User: The target is a universal stress protein from Rhodocyclales.

Target sequence: MNMPLLQHSERDADGRLVGLVFASGTQSPAATENSWLLAVDGSDHAWRAAAAVIRLAEAAGTEVAVQLINIQPWLAREAAENGLAQRALADTEAVRELFAKAGRACCLHVVMGEAADCILNAIGRLQPQGVVLGRRGLNAAQSLLLGSVTDKVLQQSPVPVLVVP

Starting minibinder: MSKKKLVLIDIDPGAEYLKVIIKNGEGFDDDDEDKYSEKAKKVIDQAIKFAKKYDIKLEIVFIN

Predicted complex (target, then binder):
Amino acid sequence: MNMPLLQHSERDADGRLVGLVFASGTQSPAATENSWLLAVDGSDHAWRAAAAVIRLAEAAGTEVAVQLINIQPWLAREAAENGLAQRALADTEAVRELFAKAGRACCLHVVMGEAADCILNAIGRLQPQGVVLGRRGLNAAQSLLLGSVTDKVLQQSPVPVLVVP
Amino acid sequence: MSKKKLVLIDIDPGAEYLKVIIKNGEGFDDDDEDKYSEKAKKVIDQAIKFAKKYDIKLEIVFIN
Repeated sequence: MNMPLLQHSERDADGRLVGLVFASGTQSPAATENSWLLAVDGSDHAWRAAAAVIRLAEAAGTEVAVQLINIQPWLAREAAENGLAQRALADTEAVRELFAKAGRACCLHVVMGEAADCILNAIGRLQPQGVVLGRRGLNAAQSLLLGSVTDKVLQQSPVPVLVVP
Repeated sequence: MSKKKLVLIDIDPGAEYLKVIIKNGEGFDDDDEDKYSEKAKKVIDQAIKFAKKYDIKLEIVFIN
């Protein structure tokens, strides 16, 4: 139930694995222009953000999709090949269970890099109607870091930003 | 150079209200402003439906 289908592996010019796309459920997400982009890092804040956007989407109707983005640090070539998927699936397991329980399909985009830059890049590529961020991430002792990501996204996002406490 | 228009929606899960803050920003090109405005309309509509479904007080605030 919590094992989504790998849709796509992204590789650079040297064949190095740099990204993954998974789908959950039986169909592709709706058109990206009617979607929310949700950042998921395995934290309780990300779980609460997911719960909120699911309820918001349910209130809006069944045609609103949610795209997930999970951002991993830059991994060495072999580490990415052997572990990128496992790291991303572990980070997103609780959130993916929420979507499954709600009967909602979702698409998971796994990327490597700096969090704010990856989110902004995904907004440009996927053209969601808005982006959802948790207030704090996995490194709560570094709460300024999550604030820095949220602040940078708020300053540069070409779409509305929903911040869930 | 143009500044991007910001729409911030702060949903407090424990609160009895929903406040949607729409910031009118200078500096979008006309095409970018139209795209942003259309997304903002969709997001506002969803917030209204959310507030209605869960019987939450809704405030919509436009700021400069």

Reply: All structures and binding effects here are computed estimates, with no experimental testing behind them.

User: What does Y to R at binder position 36 do?

Reply: Predicted affinity is much lower, and no reliable binding arrangement emerges. The binder's Y36 lies against target P158, V159 and P160, a nonpolar stretch that probably suits a ring better than a flexible, charged chain. The starting design remains the current lead.

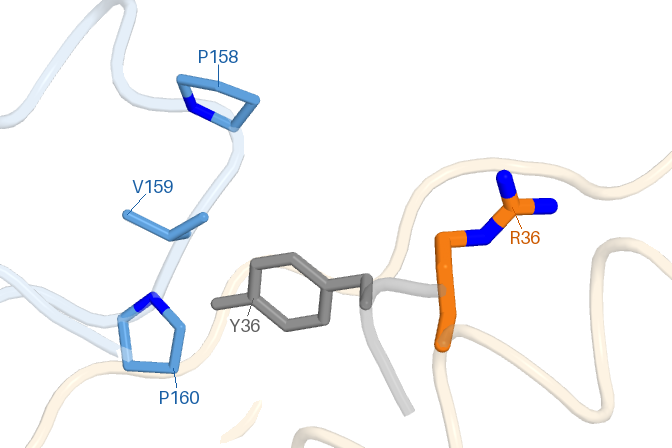
Y to R at position 36 near target P158, V159 and P160, with the old side chain gray, the new orange and the target blue. Only one of the repeated predictions is pictured each time, with dashes for its possible hydrogen bonds; some don't hold up in repeat predictions, and the text doesn't count them.

User: What about K to L at position 39 with K to N at position 49?

Reply: Predicted affinity decreases sharply, leaving the binder's placement uncertain. Its K39 normally hydrogen-bonds to the target backbone at Q127 and P128, which leucine's side chain cannot do, while K49 touches target A60. Either substitution could be responsible.

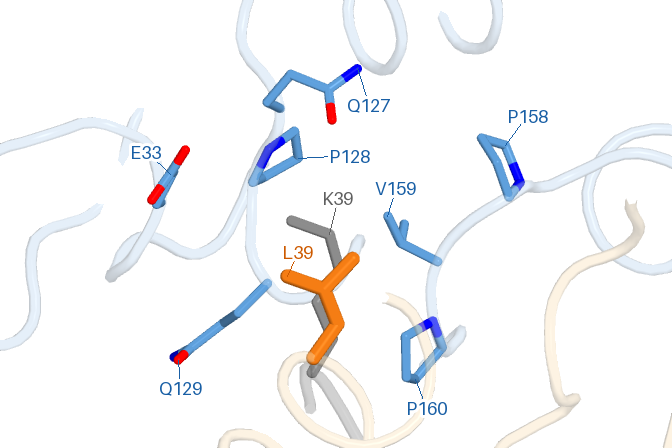
K to L at position 39, overlaid on the earlier pose, near target Q127, P128 and Q129.

User: And Q to F at position 46?

Reply: Predicted affinity is far lower, with no dependable model of the complex. The binder's Q46 hydrogen-bonds to target W36 and Q129. Phenylalanine cannot replace those bonds and may be too bulky.

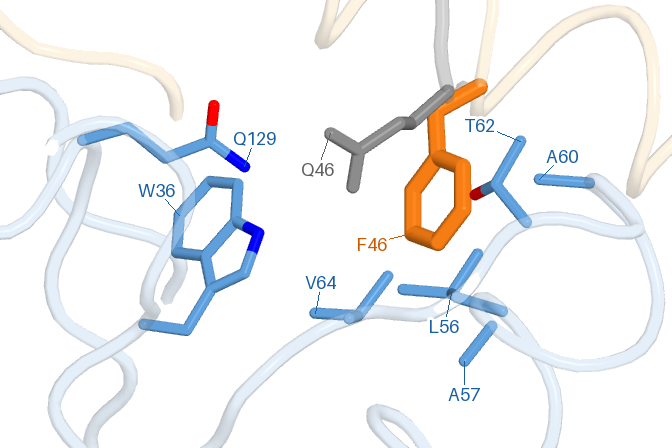
Q to F at position 46, near target W36, A60 and Q129.

User: How does L to A at position 8 fare with V to A at position 43?

Reply: Predicted affinity is essentially unchanged, so neither is kept. The binder shifts, and position 8 trades target V163 for V161. A43 still reaches target W36, Q129 and P160. A new salt bridge from binder D10 to target R135 may offset losses elsewhere.

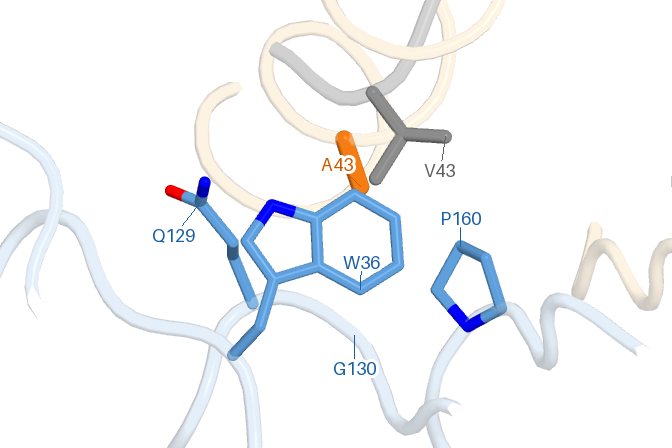
V to A at position 43, near target W36, Q129 and P160.

User: What about K to L at position 19 with K to R at position 42?

Reply: Predicted affinity increases, making this the current lead. Where K19 has no stable contact, L19 meets target V163 through both its side chain and a backbone hydrogen bond. The binder repositions, bringing its L18 and V20 against target L162, while R42 loses lysine's hydrogen bond to target N34. Pairing along the target's nonpolar strand plausibly helps, though this design cannot separate the substitutions.

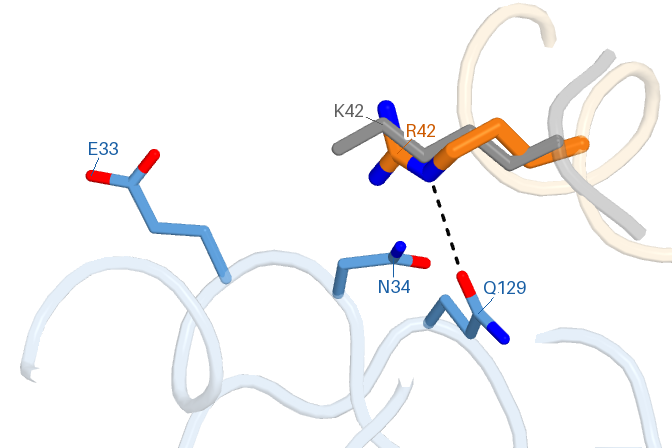
K to R at position 42, near target E33, N34 and Q129.

User: And I to L at position 9?

Reply: Predicted affinity is higher, and L9 joins the current lead. This binder loop residue goes from grazing target R135 to grazing L144, and binder I11 loses contact with R135. These contacts do not explain the gain.

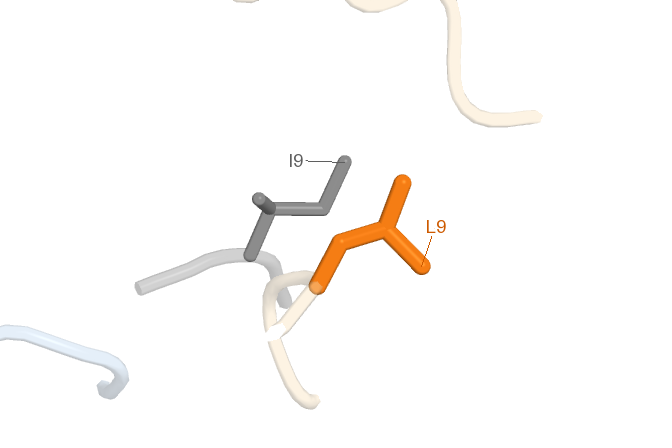
I to L at position 9, with no target residue close enough to draw.

User: What happens with Q to T at position 46?

Reply: Predicted affinity decreases. Threonine touches target W36, L56 and A60 but loses glutamine's hydrogen bonds to N34, W36 and Q129. It is polar, yet probably too short to make them.

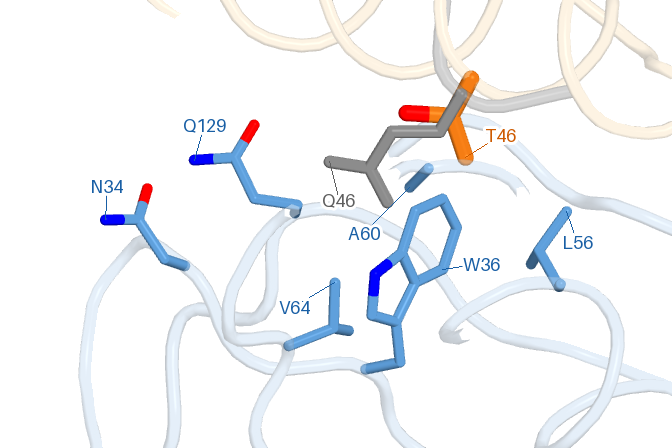
Q to T at position 46, near target N34, W36 and Q129.

User: How about L to W at position 8?

Reply: Predicted affinity stays about the same, so L8 remains. Tryptophan gives up leucine's side-chain contact and backbone bond with target L144. The binder shifts so that its L18 replaces L19 in bonding to target V163, which may compensate.

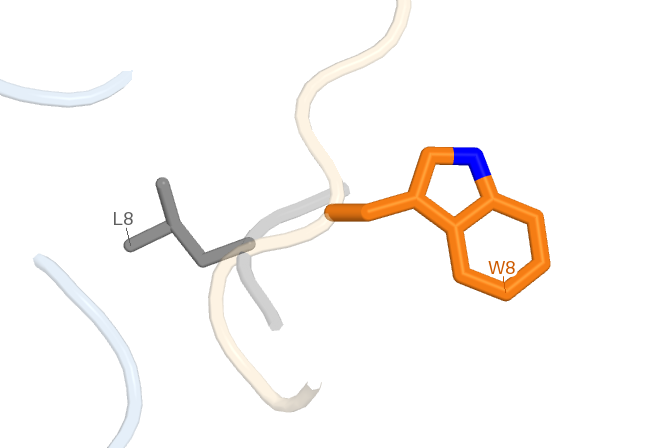
L to W at position 8, with the old binder overlaid on the new pose and no target residue close enough to draw.

User: And L to I at position 6?

Reply: There is no real change in predicted affinity, and the current lead stands. Leucine rests against target L146 and L154, whereas isoleucine only brushes L144 and L154. Those loop contacts seem to contribute little.

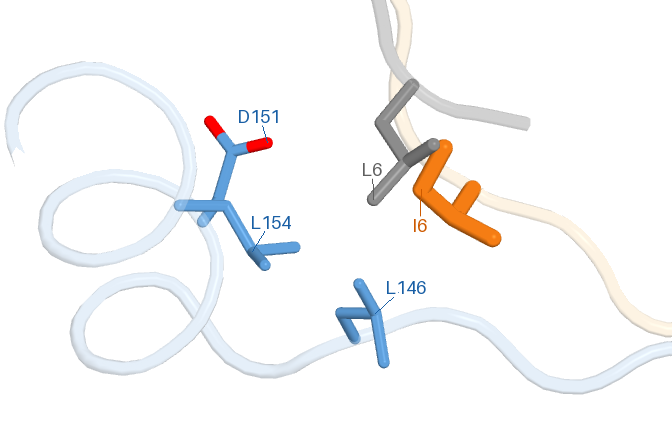
L to I at position 6, near target L146, D151 and L154.

User: What does F to Y at position 50 do?

Reply: Predicted affinity increases, and this design becomes the current lead. Tyrosine keeps the ring's contacts with target R55 and L56 and adds A52, while binder K49 gains target A59. The benefit may come from covering more of this target helix.

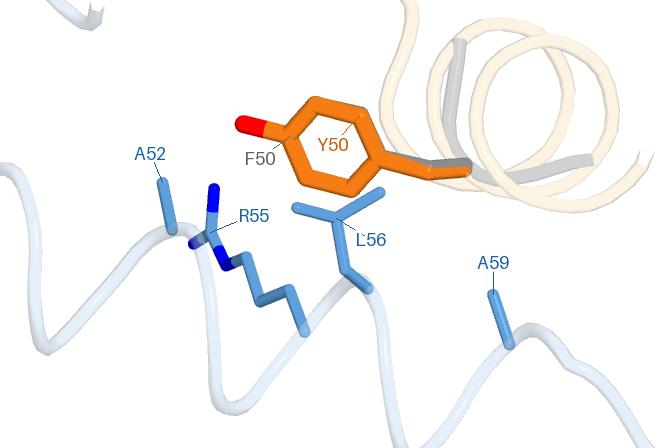
F to Y at position 50, near target A52, R55 and L56.

User: What about L to N at position 19?

Reply: Predicted affinity is much lower. Both the backbone bond and the side-chain contact with target V163 disappear. The binder moves, and its Y17 and K23 lose target P165 and S157. A nonpolar side chain here appears to hold the strand in place.

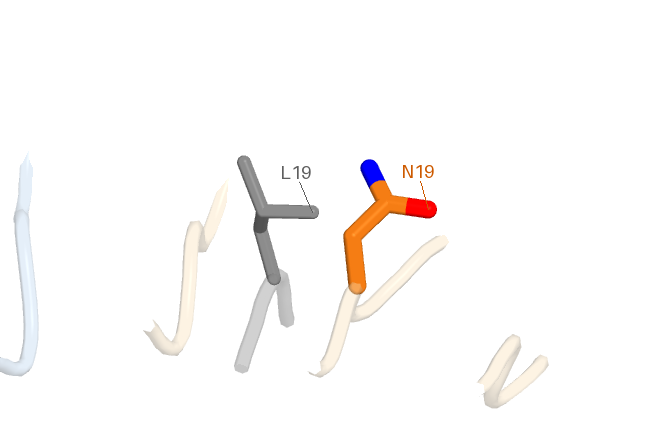
L to N at position 19, with the old binder overlaid on the new pose and no target residue close enough to draw.

User: And R to K at position 42?

Reply: Predicted affinity holds steady, and R42 stays. Arginine's salt bridge to target E33 gives way to a hydrogen bond with N34, and both residues touch target Q129. This reversal suggests that L19 supplies the gain from the earlier pair.

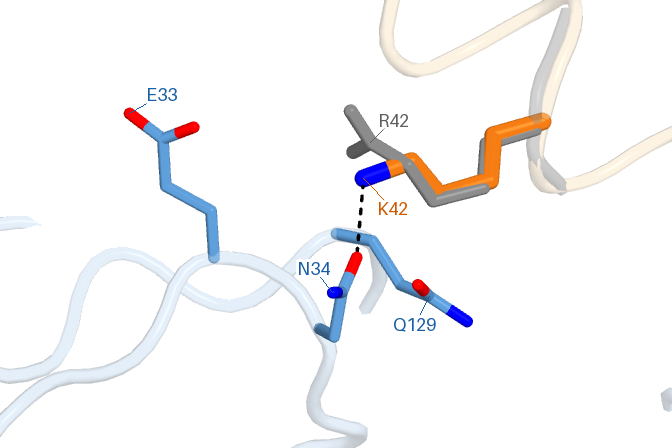
R to K at position 42, near target E33, N34 and Q129.

User: How does V to L at position 43 fare with Y to K at position 54?

Reply: Predicted affinity decreases steeply, and the binder has no trustworthy placement. Leucine may crowd the space among target W36, Q129 and P160, while lysine puts a positive charge where tyrosine meets target R55. Their effects cannot be separated.

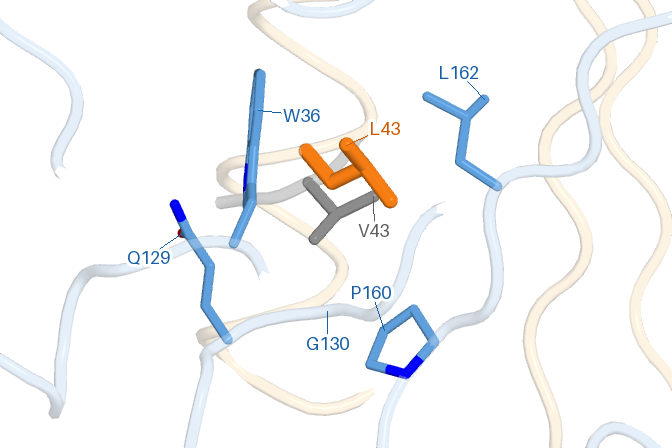
V to L at position 43, near target W36, Q129 and P160.

User: What about Q to L at position 46?

Reply: Predicted affinity is lower. Leucine adds contacts with target L56 and A59 but forfeits the hydrogen bonds to W36 and Q129. All three replacements lack glutamine's amide, suggesting that its bonds outweigh extra nonpolar contact.

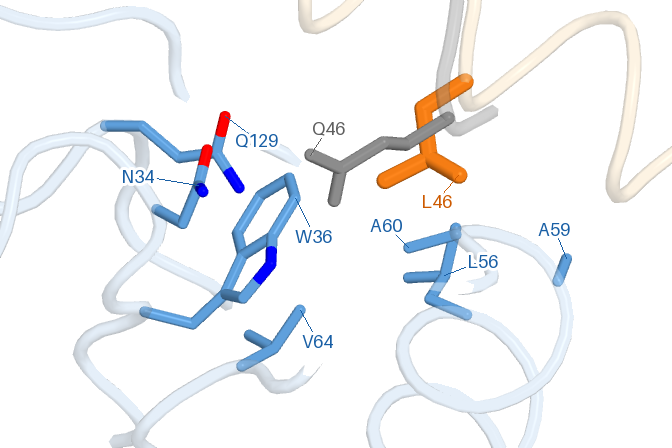
Q to L at position 46, near target W36, L56, A59 and Q129.

User: And L to S at position 18?

Reply: Predicted affinity decreases. Leucine sits against target L162, whereas serine only skims L162 through P165. Binder L19 and V20 also lose side-chain contacts, so a small polar residue probably loosens the strand.

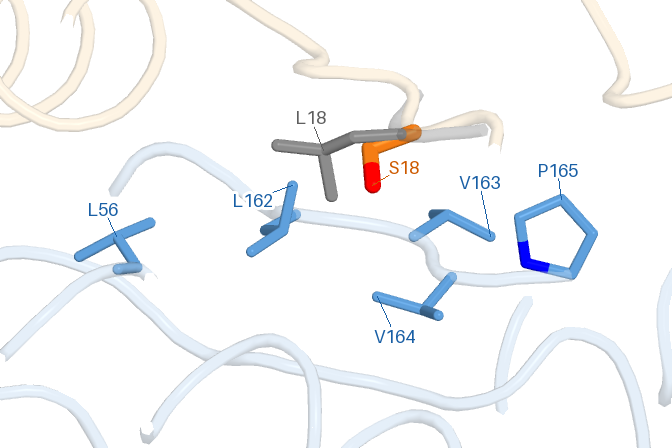
L to S at position 18, near target L162 through P165.

User: What happens with Y to Q at position 54?

Reply: Predicted affinity is far lower. Tyrosine lies against target R55, which glutamine hardly reaches, and the binder shifts, losing contacts with target S157, P158 and P165. The ring likely steadies this end of the binder's helix, so its loss could also explain the earlier result with lysine.

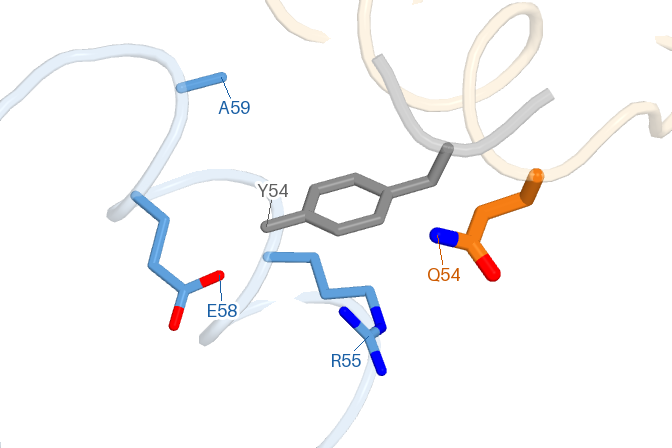
Y to Q at position 54, near target R55, E58 and A59.

User: What about L to N at position 19 with Y to I at position 36?

Reply: Predicted affinity decreases greatly. N19 keeps the backbone bond to target V163 but loses the side-chain contact, and I36 lacks tyrosine's hold on target P158 through P160. Since N19 alone causes a large predicted loss, isoleucine's share is unclear.

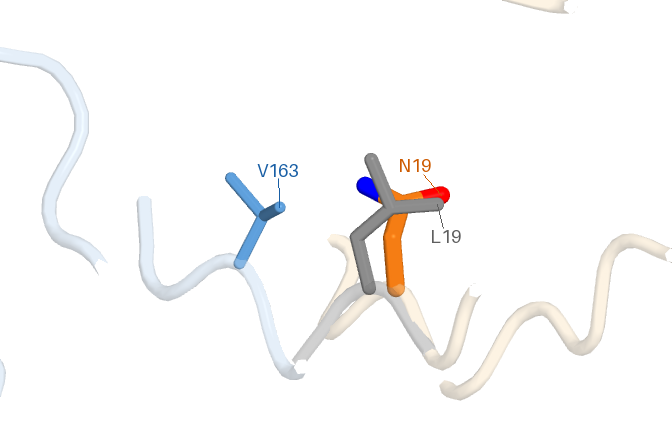
L to N at position 19, near target V163.

User: Which design is best overall?

Reply: The current lead has far higher predicted affinity than the start, with a confidently modeled interface. It carries I to L at position 9, K to L at position 19, K to R at position 42 and F to Y at position 50.

Final sequence: MSKKKLVLLDIDPGAEYLLVIIKNGEGFDDDDEDKYSEKAKRVIDQAIKYAKKYDIKLEIVFIN

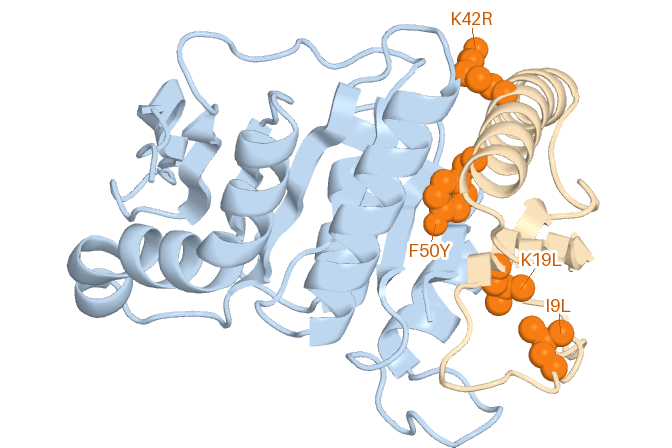
The final complex, with the target pale blue, the binder pale orange and substituted side chains as orange spheres.

User: What does this target want from a binder?

Reply: The predictions favor a binder strand paired with target V161 through V163, with nonpolar side chains such as leucine at positions 18 and 19. On the binder's helix, they favor Y36 against target P158 through P160, Q46 hydrogen-bonding to target W36 and Q129, and Y50 and Y54 beside target R55.

Binder positions 6 and 8 tolerate the substitutions tried, position 9 prefers leucine to isoleucine for unclear reasons, and position 42 accepts lysine or arginine. Keeping K39 and a small residue at 43 is prudent, though that evidence comes only from paired substitutions. The predictions argue against small polar residues at 18 or 19, arginine at 36, removing the amide at 46 and losing the ring at 54.